Q: The target is the protein-export protein SecB from Betaproteobacteria: MSDQQAVFSIEKIYVRDFSVEVPHAPQIYLEREAPAISVQIQTTATDVSEGVFEVVVTVTVTAKKEEKVFFLVEAAQAGIFQIKNVPEQEMEPVLAVGCPNILFPYVRETISDAVNRAGFPPVILAPVNFEALYQQRATEQAAATNAAPTSLQ

The starting nanobody, numbered sequentially along its chain, is: QVQLVESGGGLVQPGGSLRLSCAASGFTFNLFAMGWFRQDPGKEREFVAALNGVRGSTAYADSVKGRFTISRDNAKNTLYLQMNNPKPEDTAVYYCARAKSLGGGFRLEDFAYWGQGTQVTVSS

Folding the sequences together gives this model.
């Protein structure tokens, strides 16, 4: 352990999945009032092999006025990271906070470009506190463990 | 490559005890949630117990609470299920499982890697 150097490297960054929809085109472009924008962010981390992980930041942007959808954009921004000889207590924060922070500027640009290509003003994603998101999910997992019934019969 | 190998199954009398072991390799052992599921022939796998990877928190099916204990030995990369006071309805094939990703729940669909299983038979 102490004689082995910690390794952290970015092996690849890529868009894993991507969609742009304007379901009410062309009439939606005649609307004069701006839609409300909602943003949902999800992260996952899976191992590819020992010490090699795929981290994915998925961002879904929905623009709606009342029930009418202006556009839907989703991008899953992925990276492959090599993480070796790192203390176990540091592995989850690196994967749940560090890696998403590295990927987020890429998905921000992808979303902004996609919305603009769809004929709407670009949406610029605000900074995300991935540490807070990680803590929120840990709290929700603990609550689900304590409160959620097992799938008994 | 993720490998999970169960052992310790067999015949046990009601009121006795049995400890199942799951030797794990091919991944960072404490990073992912792990658990035990069981299956009767012709039925879906049923949750028994799970242990969160990093935080070490545990969850149990109501049917085994107070009788079964999940634990792990990080030095040996081994997950355990201590089965105390087993009942005939605990008879099943027991599977060790590992979560597919970080941060998921303990539902069956959250687990992607499985051992081959070990038979536990509680005599009636």

All structures and binding effects here, however plausible, are computed rather than measured.

What happens with F to Y at position 32 and R to H at position 98?

A: The binder's F32, in CDR1, rests against the target's D47 and F53, while R98 in CDR3 forms a salt bridge with D47. The edits are predicted to destabilize the complex greatly, leaving no reliable pose. Histidine is shorter than arginine and mostly neutral, so it may fail to pair with D47.

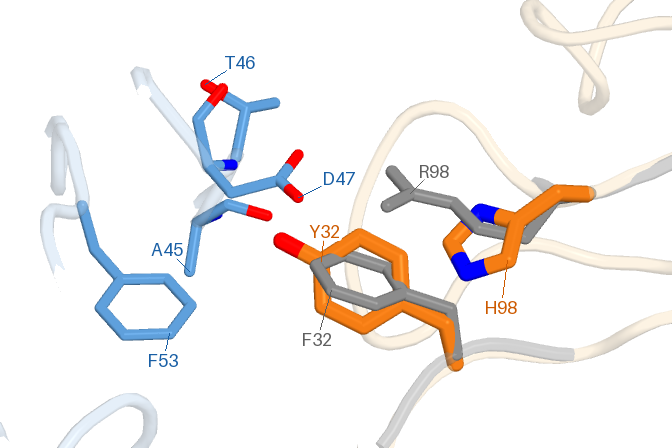
Edits at 32 and 98 overlaid on the parent's pose near target D47 and F53, with old side chains gray, new ones orange and target residues blue. Here and below, any dashes link polar atoms that lie close in one sampled model; a bond that most other predictions lack is treated as absent in the text.

Q: What about G to E at 26 and F to M at 27?

A: Both CDR1 residues graze the target's E50, and F27 also grazes D47. The variant ranks far lower, with no trustworthy placement. Adding a glutamate beside these acids may cause repulsion.

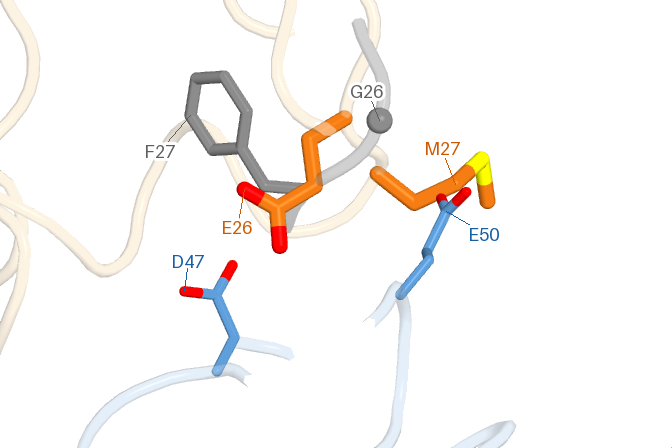
Edits at 26 and 27 overlaid on the parent's pose near target D47 and E50.

Q: And T to A at 28, G to R at 105 and F to L at 106?

A: T28 brushes the target's F53 and E88, G105 brushes Q141, and F106 lies against T145. The modelled interaction gets much weaker. Without a dependable pose, the cause is unclear.

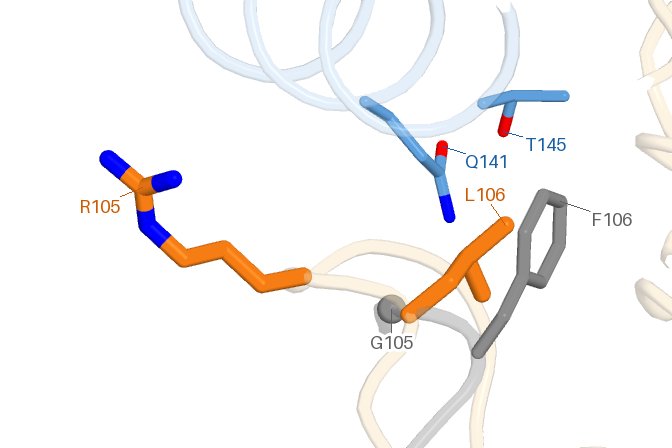
Edits at 105 and 106 beside target Q141 and T145.

Q: How do L to F at 31, T to E at 58 and S to T at 101 fare?

A: L31 nestles among the target's F53, M91, E92 and L95. T58 has no lasting contact, and S101 skims A45 and T46. By the model, this variant is far less likely to bind, and its placement is uncertain. A ring may be too bulky for the leucine's niche.

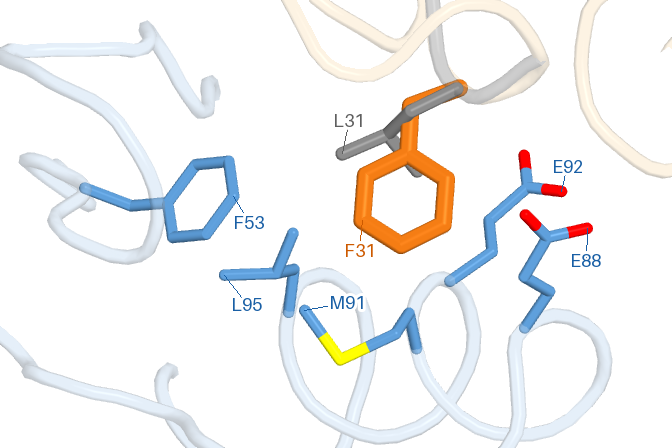
The edit at 31 among target F53, M91, E92 and L95.

Q: What of R to Y at 98 and K to R at 100?

A: R98 pairs with the target's D47, and K100 lightly touches A45 and T46. The variant ranks far lower and finds no convincing pose. Both replacements of R98 give up its charge, a plausible cost, though neither comes alone.

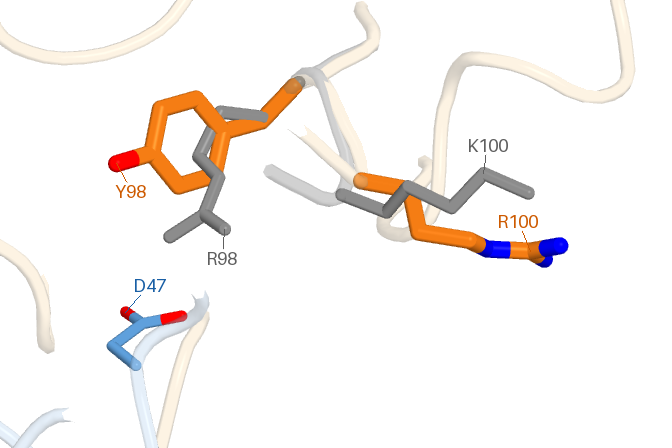
Edits at 98 and 100 overlaid on the parent's pose near target D47.

Q: Take F to G at 32, V to L at 54, R to W at 55 and S to L at 101.

A: F32 lies on the target's D47 and F53, and S101 skims A45 and T46. In CDR2, V54 meets the target's E92 and R55 meets Y134. The modelled interaction gets weaker.

The pose shifts, and L101 takes over from the binder's L102 in bonding to the backbone of target A45. It also lies against T46, F53 and L95. But G32 makes no lasting contact, L54 and W55 only graze the target, and the binder's N52 loses its hydrogen bond to Q141. These losses probably outweigh the gain.

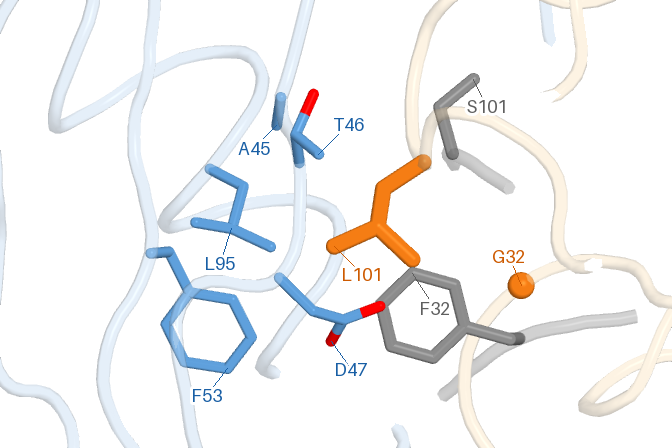
Edits at 32 and 101 near target A45, D47, F53 and L95.

Q: What follows from F to Y at 27, S to D at 101, L to G at 102 and Y to F at 113?

A: F27 and Y113 brush the target's D47, and S101 brushes A45 and T46. L102 bonds backbone to backbone with A45 and leans on L95. The edits are predicted to destabilize the complex severely, with no reliable pose. Glycine removes the nonpolar side chain and may loosen this pairing.

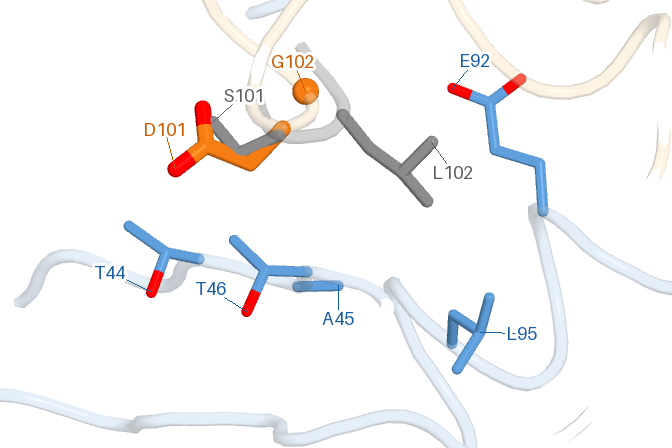
Edits at 101 and 102 overlaid on the parent's pose near target A45 and L95.

Q: And R to T at 55, K to T at 100, G to R at 104 and Y to E at 113?

A: R55 rests on the target's Y134, and the G104 backbone bonds to Q141. K100 grazes A45 and T46, and Y113 grazes D47. The model makes binding much less likely and settles on no pose. Arginine may crowd position 104, and glutamate may repel D47.

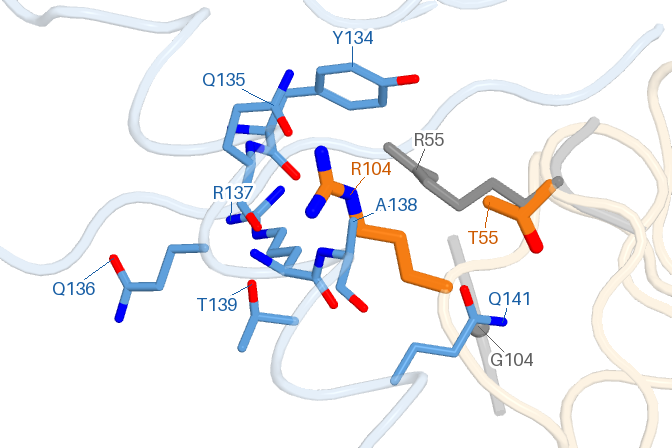
Edits at 55 and 104 overlaid on the parent's pose near target Y134, R137 and Q141.

Q: How about S to I at 57 and G to A at 104?

A: S57 in CDR2 has no lasting contact, and G104 has its backbone bond to the target's Q141. The variant ranks higher and becomes the parent. I57 reaches the target's A142, A104 keeps the bond, and the binder's L102 gains contact with E92. Isoleucine may cover nonpolar helix surface while alanine steadies the loop, but their shares cannot be separated.

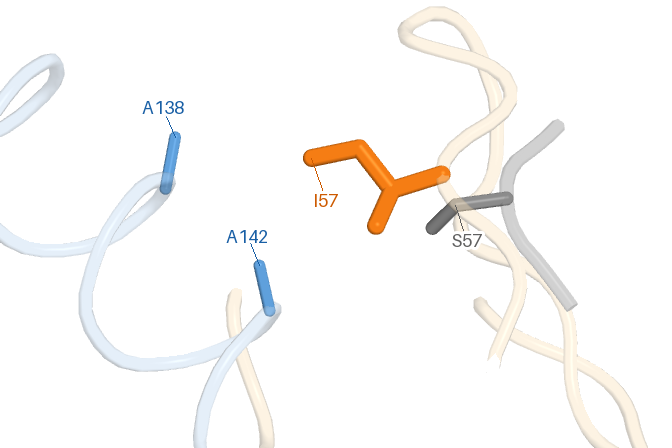
The edit at 57 beside target A138 and A142.

Q: What do N to K at 30 and S to W at 101 do?

A: N30 hydrogen-bonds to the target's E88, and S101 skims A45 and T46. The modelled interaction gets far weaker. K30 still touches E88 but lacks the bond, W101 lies on T44, and the binder's F32 leaves F53 as the pose shifts. Tryptophan's bulk may displace the loop.

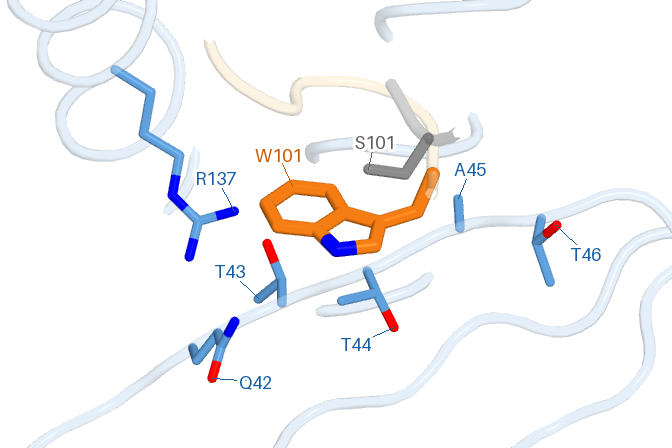
The edit at 101 beside target T44, A45 and T46.

Q: Consider N to S at 52, V to S at 54, S to E at 101 and L to I at 102.

A: N52 bonds to the target's Q141, V54 grazes E88 and E92, and S101 grazes A45 and T46. L102 pairs with A45 and touches E92 and L95. The variant ranks far lower.

In a shifted pose, S52 only brushes Q141, S54 bonds to E92, E101 meets T44, and I102 keeps the A45 pairing. The binder's T28 now bonds to target D47, but R98 loses its salt bridge there, and F32 leaves F53. The extra acid near D47 may contribute.

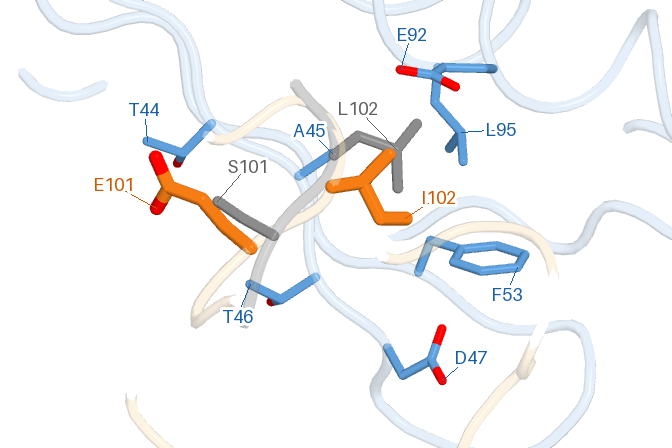
Edits at 101 and 102 near target T44, A45, D47 and F53.

Q: What about G to D at 26, L to V at 31 and S to D at 101?

A: G26 brushes the target's E50, L31 sits against F53, M91 and E92, and S101 skims A45 and T46. A large destabilization is predicted. The pose moves, D26 lands near the like-charged D47, and D101 makes only glancing contact. V31 retains just M91, and the binder's N30 loses its bond to E88. Repulsion and an underfilled niche are both plausible causes.

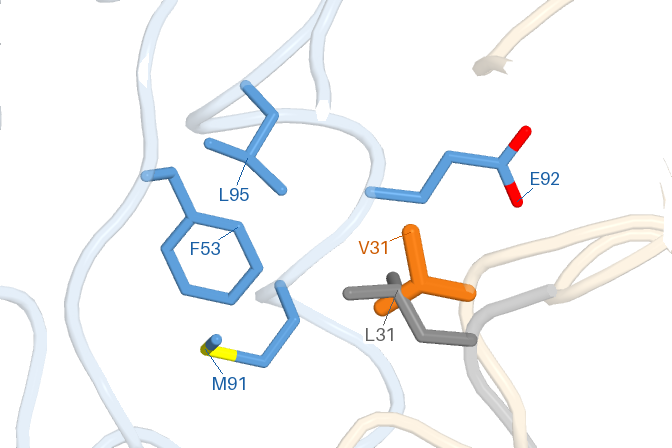
The edit at 31 among target F53, M91, E92 and L95.

Q: And L to F at 31 with K to Q at 100?

A: L31 occupies that same niche, and K100 grazes the target's T46. Binding is far less likely, by the model. Q100 still grazes T46, but F31 lies on E88 and M91 instead, and neither it nor the binder's F32 rests on F53. Leucine seems to fit better than larger or smaller side chains.

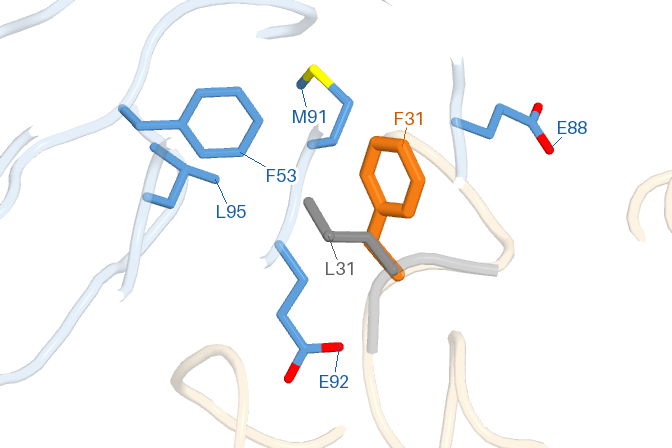
The edit at 31 near target F53, E88 and M91.

Q: How do G to A at 26, G to A at 103 and F to Y at 106 compare?

A: G26 brushes the target's E50, G103 brushes R137 and Q141, and F106 rests on Q141. The variant ranks far lower. The pose shifts, A26 has no lasting contact, A103 merely grazes Q141, and Y106 moves to T145. The binder's L102 also leaves E92. These modest changes do not explain so large a drop.

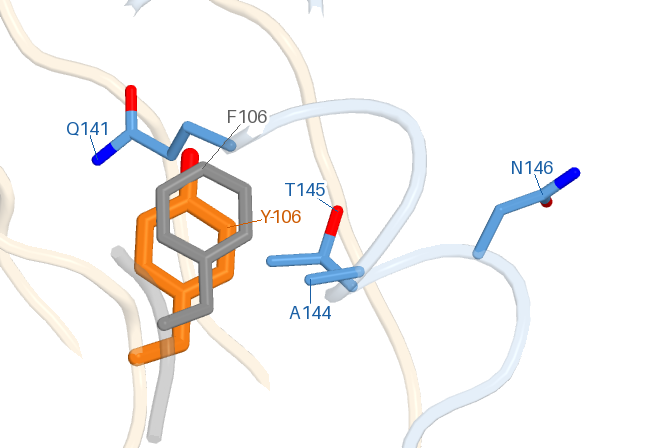
The edit at 106 near target Q141, A144 and T145.

Q: What happens with A to E at 33, L to I at 102 and G to N at 103?

A: A33 has no lasting contact. L102 pairs with the target's A45 and touches E92 and L95, while G103 brushes R137 and Q141. The edits are predicted to stabilize the complex, making this the parent.

In a shifted pose, N103 fits against the target's A96, Y134 and R137, bonding to R137 through backbone. I102 keeps the A45 pairing and touches F53 and L95. E33 bonds to Q141 as the binder's N52 lets go of it, although E33 sits near the like-charged E92. Filling the space at 103 plausibly helps, but no edit is isolated.

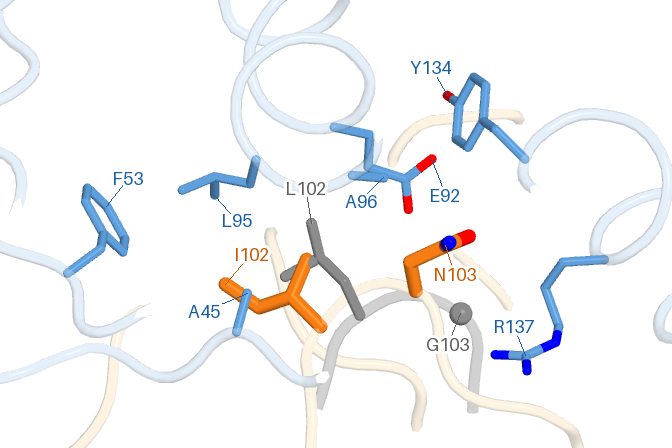
Edits at 102 and 103 near target A45, F53, A96, Y134 and R137.

Q: What of M to K at 34, N to S at 52, I to V at 102 and F to Y at 106?

A: M34 has no lasting contact, and N52 now bonds to the target's E92. I102 pairs with A45 and touches F53 and L95, and F106 lies on Q141 and A144. The modelled interaction gets stronger, and all these edits carry forward.

K34 stays out of contact, S52 only brushes Q141, V102 keeps just A45, and Y106 retains the ring's contacts. The benefit may be indirect. The binder's V54 gains a backbone bond to target E92, L31 returns to E92, and R98 regains its D47 salt bridge while T28 releases D47. Serine at 52 and tyrosine at 106 also appear in lower-ranking variants, so context seems to matter.

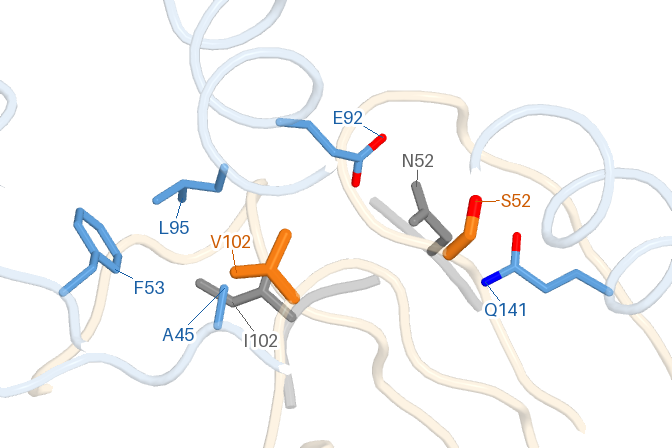
Edits at 52 and 102 near target A45, E92 and Q141.

Q: And S to R at 52, V to L at 102, N to S at 103 and Y to L at 106?

A: S52 brushes the target's Q141, and V102 pairs with A45. N103 sits against A96, Y134 and R137, and Y106 covers Q141 and A144. The variant ranks far lower.

The pose shifts, R52 meets Q141, and L102 adds L95. However, S103 trades the asparagine's contacts for a backbone bond to Q141, and L106 has no lasting contact. The binder's V54 also loses its bond to E92. A looser grip on the target's helices is the likely reason.

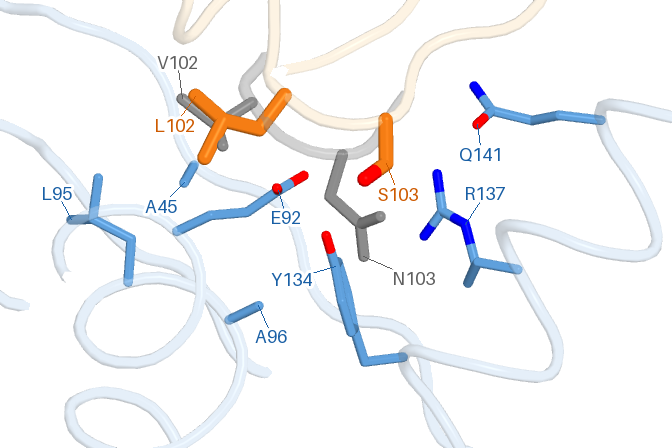
Edits at 102 and 103 near target A45, A96, Y134, R137 and Q141.

Q: Which design is best overall?

A: The last parent, which ranks far higher than the start and has a confidently predicted interface. Its edited positions hold E33, K34, S52, I57, V102, N103, A104 and Y106: QVQLVESGGGLVQPGGSLRLSCAASGFTFNLFEKGWFRQDPGKEREFVAALSGVRGITAYADSVKGRFTISRDNAKNTLYLQMNNPKPEDTAVYYCARAKSVNAGYRLEDFAYWGQGTQVTVSS

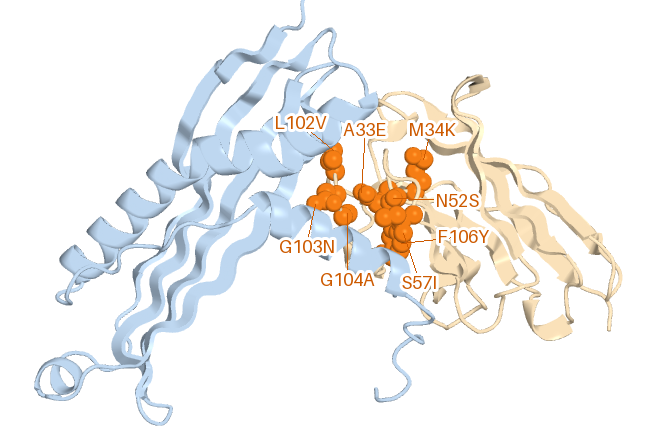
The final complex, with the target pale blue, the binder pale orange and side chains that differ from the start as orange spheres.

Q: What does this target want from a binder?

A: Along the target's strand, the predictions favor an aliphatic residue at binder position 102, pairing backbones with A45, next to a small serine at 101. They favor R98 and F32 against target D47, leucine at 31 among F53, M91 and E92, and N30 bonding to E88.

Along the helices, they favor asparagine at 103 against target A96, Y134 and R137, a small residue at 104 bonding to Q141, and an aromatic ring at 106 over Q141 and A144. From CDR2, V54 and R55 engage target E92, with R55 forming a salt bridge and also resting on Y134, while I57 covers A138, Q141 and A142.

The predictions disfavor acids at 26, resizing 31, replacing R98, bulky or acidic residues at 101, and removing the side chain at 102 or the ring at 106. Since every variant combines edits, these are inferred preferences rather than isolated effects.